User: The target is a bacterial stress-response A/B barrel domain-containing protein.

Target sequence: MIIAITGFKPKNLLKKFRFLSHAVPLFQLAQKSPGNIHTERFTHQGYYHTLTAWVSRDAMMGYVYSPAHQKAIDLYDILGEGLTCHYESEEIPSSKNALDYWKANGQ

Starting nanobody, numbered sequentially along the chain: EVQLLESGGGLVQPGGSLRLSCAASGRSIEDLNMAWFRQAPGKERELVSEIKWDGSTNYADSVKGRFTISRDNSKNTLYLQMNSLKPEDTAVYYCNALVITLVGRYDYWGQGTLVTVSS

All structures and outcomes here are computed, not measured by experiment.

Would D31S/L102F strengthen how the binder grips the target?

Expert: No, the predicted grip weakens. In the binder's CDR1, Asp31 forms a salt bridge with target Arg57, which serine cannot replace. In CDR3, Leu102 lies against target Thr6, Tyr63 and Val64. The variant has no reliable pose, so neither change can be singled out.

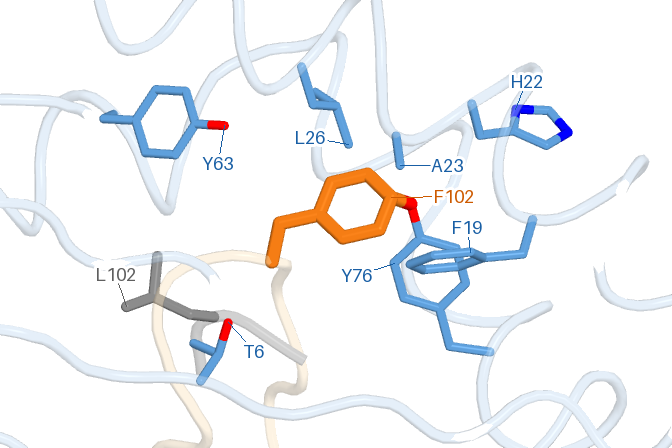
L102F near target Thr6, Tyr63 and Tyr76, with the old side chain gray, the new one orange and target residues blue. Only one of the repeated predictions is pictured each time, with dashes for its possible hydrogen bonds; the discussion ignores those that don't recur across predictions.

User: Could L102I/R105S give the binder a tighter hold?

Expert: No, a looser hold is predicted, with an uncertain pose. Binder Arg105, in CDR3, hydrogen-bonds to target Gln70 and pairs with Asp74. Serine lacks that reach and charge, while isoleucine branches closer to the backbone than leucine and may fit differently.

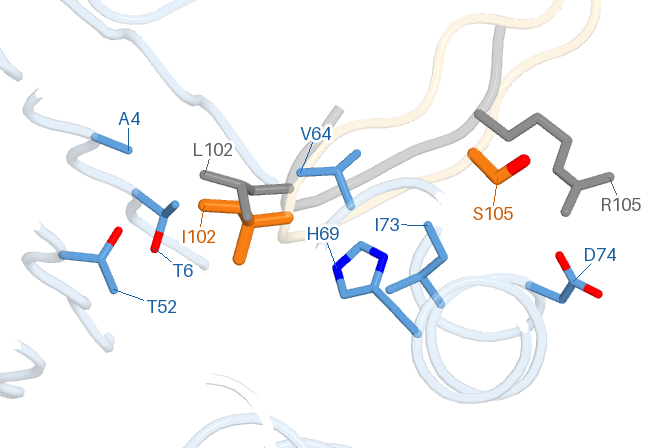
L102I/R105S with target Thr6, Val64, His69 and Asp74.

User: What's the binding verdict on D31L/W53F?

Expert: Unfavorable: weaker predicted binding. Leucine gives up the charge facing target Arg57. Binder Trp53, in CDR2, rests on a target helix at Met61, Gly62 and Tyr65, and phenylalanine would cover less of it. Both are plausible costs, though no dependable pose emerges.

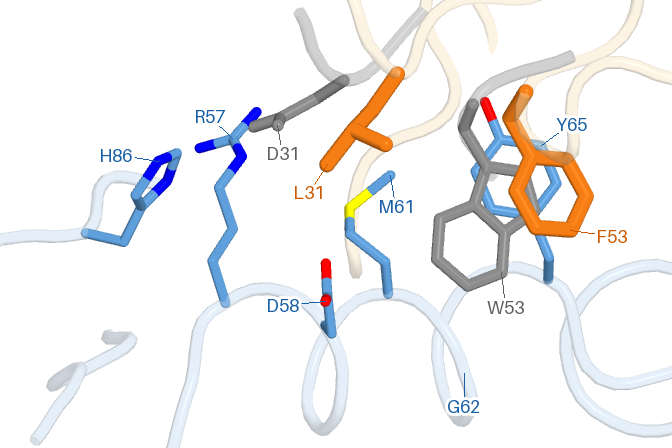
D31L/W53F with target Arg57, Met61, Gly62 and Tyr65.

User: What does L98P/V103K do to affinity?

Expert: It lowers predicted affinity sharply, leaving no trustworthy pose. Binder Val103 packs against target strand residues Thr6, Gly82, Leu83 and Thr84, where lysine would bring an unpartnered charge. Binder Leu98 only grazes target Tyr65, but proline could distort CDR3.

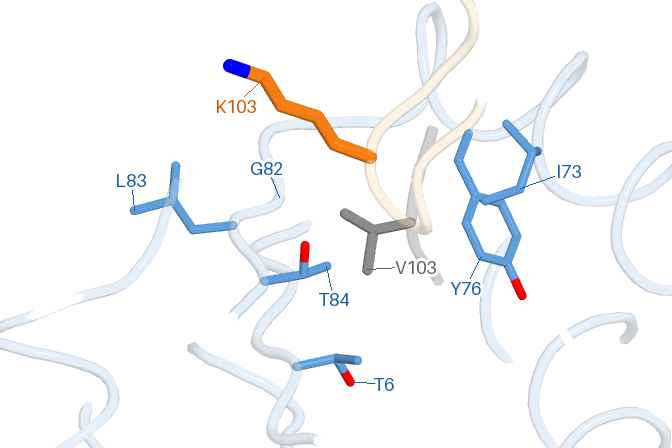
V103K with target Thr6, Gly82, Leu83 and Thr84.

User: Would you keep the N33M/R105G variant or drop it?

Expert: Drop it; predicted binding suffers. Binder Asn33, in CDR1, sits against target Tyr65, and the longer methionine may not fit. Glycine removes the side chain that reaches target Gln70 and Asp74. With the pose in doubt, these remain inferences.

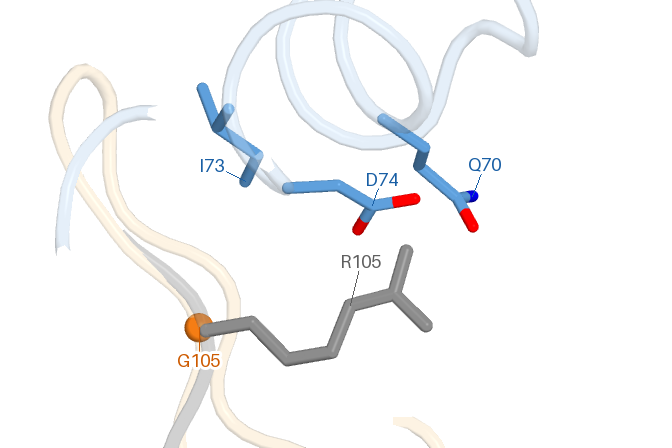
R105G with target Gln70, Ile73 and Asp74.

User: Would E30T/D31E strengthen the grip?

Expert: Yes, modelled binding strengthens, and this becomes the baseline. Binder Glu30 and Asp31 both pair with target Arg57 beforehand. Thr30 makes no lasting contact, but the longer Glu31 keeps the salt bridge, the Met61 contact and the backbone hydrogen bond to Tyr65, adding packing on Arg57 and a hydrogen bond to target His86. Binder Ile100 gains a backbone hydrogen bond to Tyr65, while Thr101 leaves target Thr84. One well-placed acid seems enough.

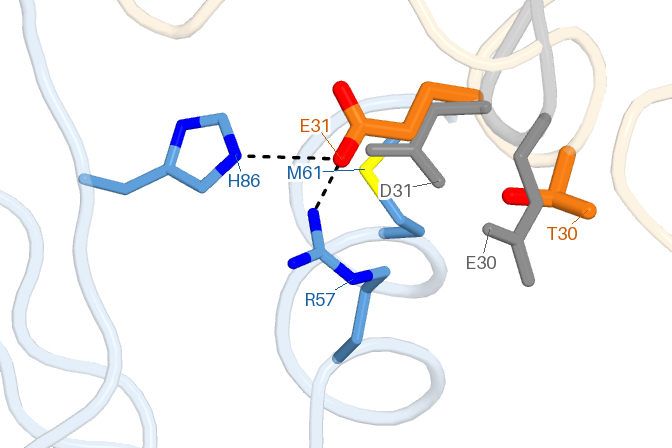
E30T/D31E with target Arg57, Met61 and His86.

User: Could E31D/V103R tighten the hold?

Expert: No, the predicted hold is far looser, and the pose is unresolved. Aspartate shortens the binder's reach toward target Arg57 and His86. Arginine, like lysine earlier, puts a positive charge where valine meets the uncharged target strands, which may be the larger cost.

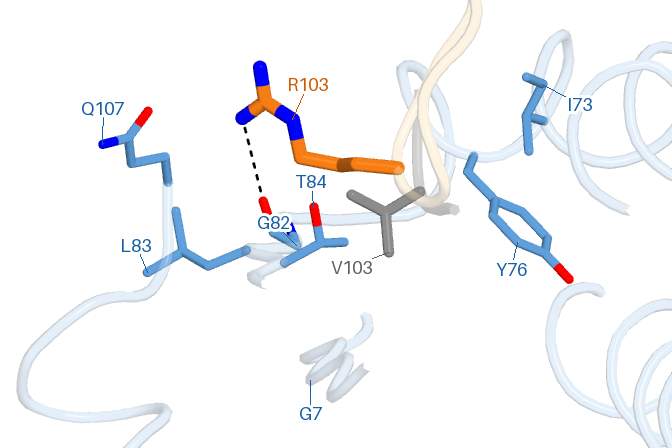
V103R with target Tyr76, Gly82, Leu83 and Thr84.

User: What's the verdict on L32K/G104P?

Expert: Strongly unfavorable: much weaker predicted binding, with no credible pose. Binder Leu32 and Gly104 merely brush target Tyr65 and Ile73, respectively, so lost contacts explain little. Lysine might unsettle CDR1, or proline might force CDR3 out of shape.

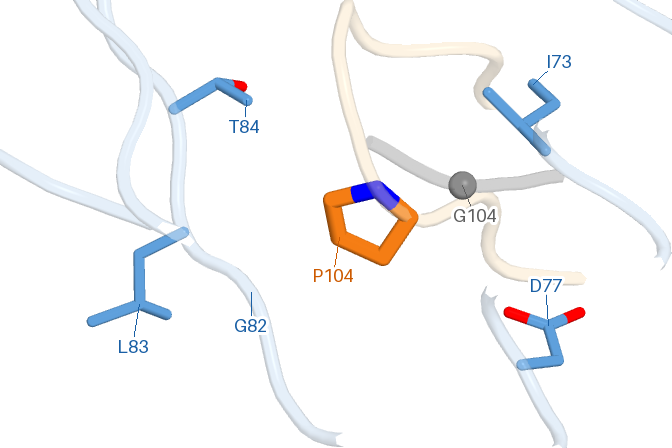
G104P with target Ile73, Asp77 and Gly82.

User: What does W53L/G104W do to affinity?

Expert: Predicted affinity falls steeply. In the baseline, binder Trp53 spans target Asp58, Met61, Gly62 and Tyr65, a broad surface for leucine to cover. Tryptophan at binder position 104 adds bulk near target Ile73, but without a reliable pose its role is unclear.

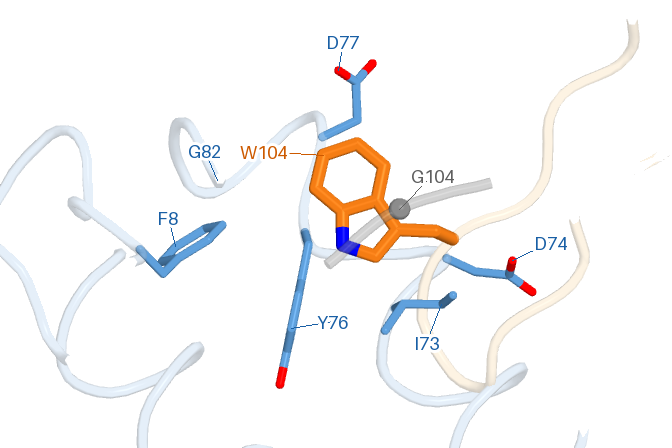
G104W laid onto the earlier design's pose, with target Ile73, Tyr76 and Asp77.

User: Would you keep V103I/G104A or drop it?

Expert: Keep it as the new baseline; predicted binding improves. Binder Ile103 retains valine's strand contacts and also reaches target Tyr76, suggesting that the extra carbon fills available space. Ala104 still only skims target Ile73, though it may stiffen the loop. The gain comes despite binder Glu31 losing target Met61 and His86.

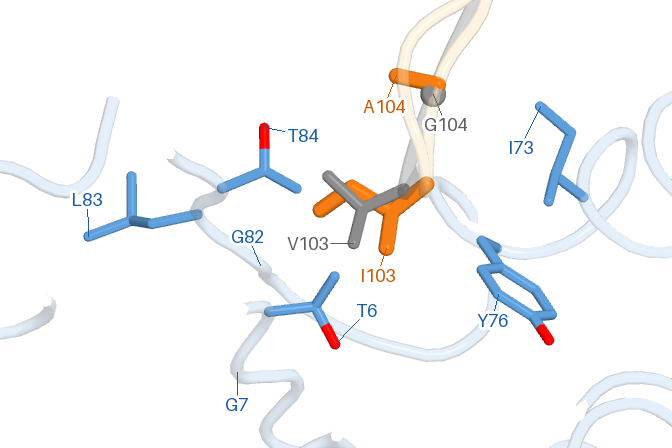
V103I/G104A with target Thr6, Ile73, Tyr76 and Leu83.

User: Would L98F/I103L strengthen the grip?

Expert: No, the modelled grip weakens. Binder Phe98 keeps the backbone hydrogen bond that Leu98 now makes to target Tyr65. Leu103 keeps isoleucine's partners and adds target Phe8, so the contacts don't explain the decline.

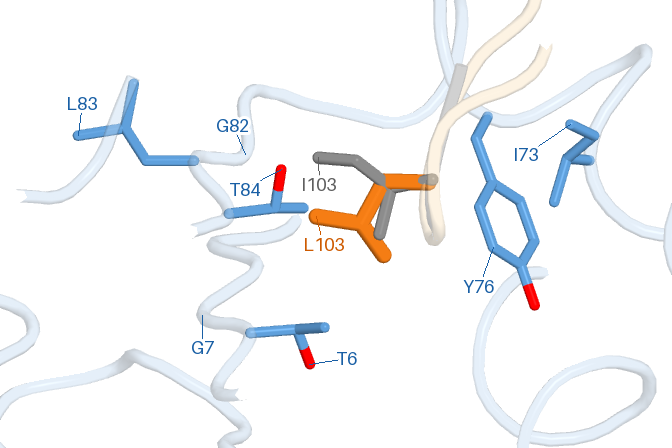
I103L with target Thr6, Tyr76, Gly82 and Leu83.

User: Could E31V/L102S tighten the hold?

Expert: No, a far looser hold is predicted, with no convincing pose. Valine cannot form the salt bridge to target Arg57. Small, polar serine would probably leave a gap where binder Leu102 meets target Thr6, Tyr63, Val64 and Thr84.

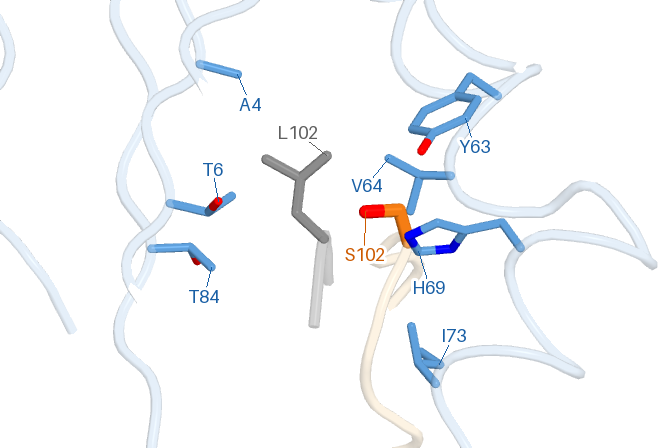
L102S laid onto the earlier design's pose, with target Thr6, Tyr63 and Val64.

User: What's the verdict on V99A/L102F?

Expert: Favorable: stronger predicted binding, and both changes enter the baseline. Binder position 99 hardly meets target Tyr65 before or after. Phe102 gives up target Thr84 but reaches Ala4 and Met60, keeping Thr6, Tyr63, Val64 and the backbone hydrogen bond to His69. Binder Glu31 regains target Met61, while Ile103 loses Thr6 and Thr84. The ring plausibly fills the hydrophobic pocket better. L102F also appears in the first round, so its accompanying changes or surrounding sequence evidently matter.

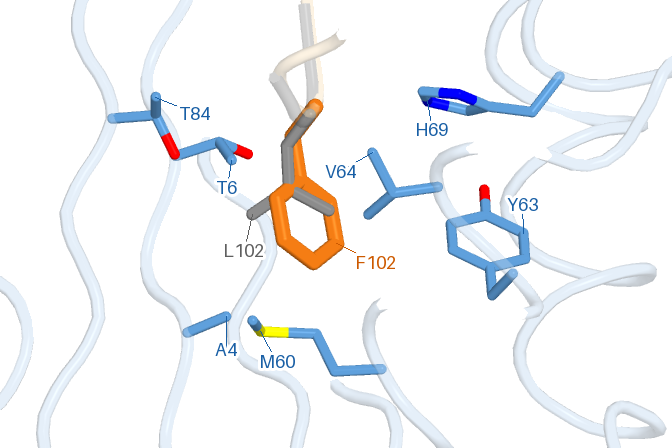
L102F with target Ala4, Thr6, Met60, Tyr63 and Val64.

User: What does W53Q/I103V do to affinity?

Expert: It lowers predicted affinity greatly, and the pose is unreliable. Glutamine removes the binder's flat ring from the target helix around Gly62. Valine trims the side chain touching target Tyr76, but earlier designs dock with Val103, so losing tryptophan is the likelier cause.

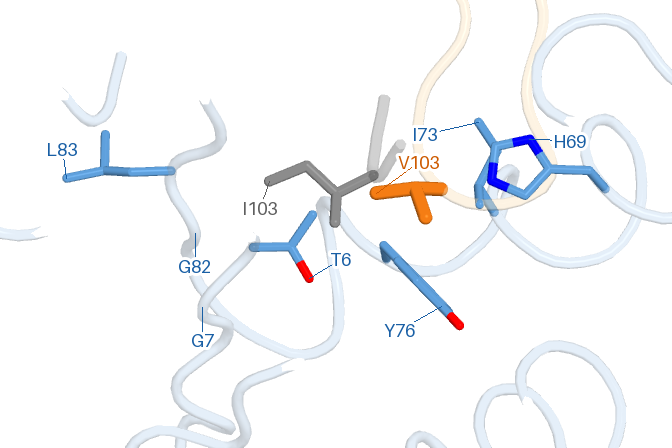
I103V laid onto the earlier design's pose, with target Tyr76, Gly82 and Leu83.

User: Would you keep E31F/F102A or drop it?

Expert: Drop it; predicted binding suffers badly. Binder Phe31 still lies against target Arg57 and Met61 but forms no salt bridge. Ala102 loses all of the ring's packing. The backbone hydrogen bonds to target Tyr65 and His69 survive, suggesting they cannot compensate for those side chains.

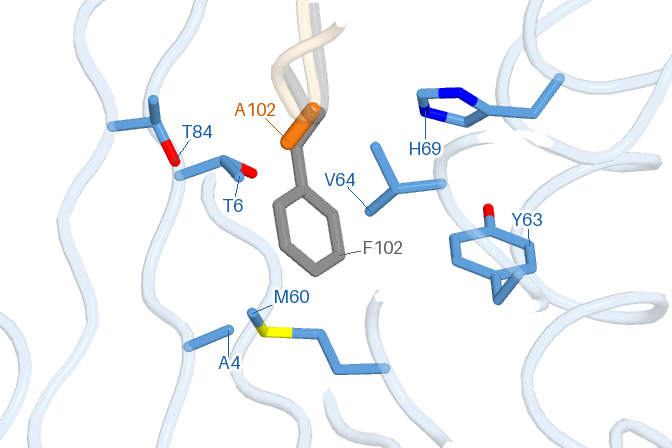
F102A with target Ala4, Met60, Tyr63, Val64 and His69.

User: Would I103Y/A104Y strengthen the grip?

Expert: No, predicted binding stays roughly where it is, and the baseline stands. Binder Tyr103 keeps isoleucine's partners, adds target Thr6, Gly7, Phe8 and Thr84, and hydrogen-bonds to Thr6 and the Gly7 and Phe8 backbone. Tyr104 rests on target Tyr76, Asp77 and Gly82, hydrogen-bonding to the Gly82 backbone. Binder Glu31 loses target Met61. Large rings evidently fit here, but the cost of burying polar groups may offset the new contacts.

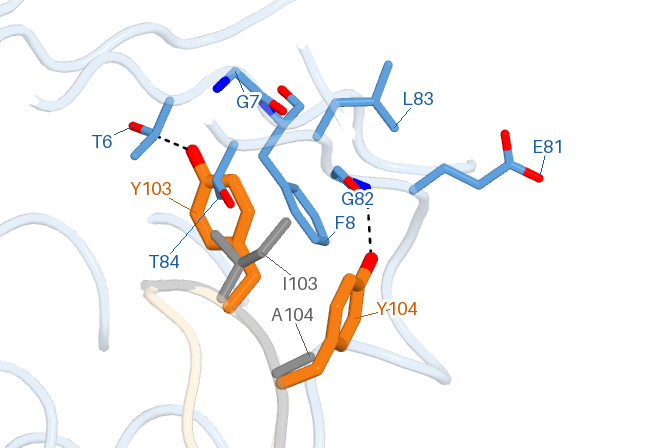
I103Y/A104Y with target Thr6, Gly7, Phe8 and Gly82.

User: Which design is best overall, and what does this target want from a binder?

Expert: The best carries E30T/D31E/V99A/L102F/V103I/G104A. Its modelled interface is confident, and its predicted binding is far better than the starting nanobody's.

Final sequence: EVQLLESGGGLVQPGGSLRLSCAASGRSITELNMAWFRQAPGKERELVSEIKWDGSTNYADSVKGRFTISRDNSKNTLYLQMNSLKPEDTAVYYCNALAITFIARYDYWGQGTLVTVSS

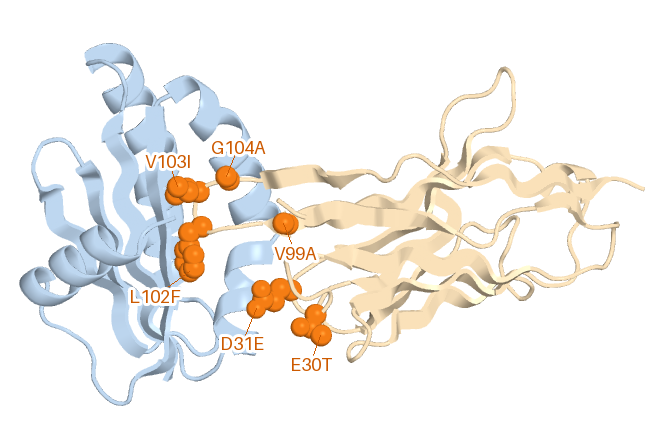
The whole final complex, with the target pale blue, the binder pale orange and side chains that differ from the start as orange spheres.

The predictions favor a hydrophobic CDR3, with Phe102 between the target's strand residues Ala4 and Thr6 and its helical Met60, Tyr63 and Val64, and Ile103 against target Tyr76, Gly82 and Leu83. Binder Trp53 supplies a broad ring over the helix around target Gly62. Target Tyr65 is a hub, packing against binder Asn33, Trp53 and Ile100 and hydrogen-bonding to the backbone at 31, 98 and 100. Charges belong where they have partners: binder Glu31 with target Arg57, and binder Arg105 with target Asp74.

Because the changes come in pairs, individual preferences are inferred. The predictions argue against shrinking binder Trp53, placing small residues at 102 or positive ones at 103, removing the charge at 31 or 105, and putting proline at 98 or 104. They favor a snug, chemically matched fit over simply adding contacts.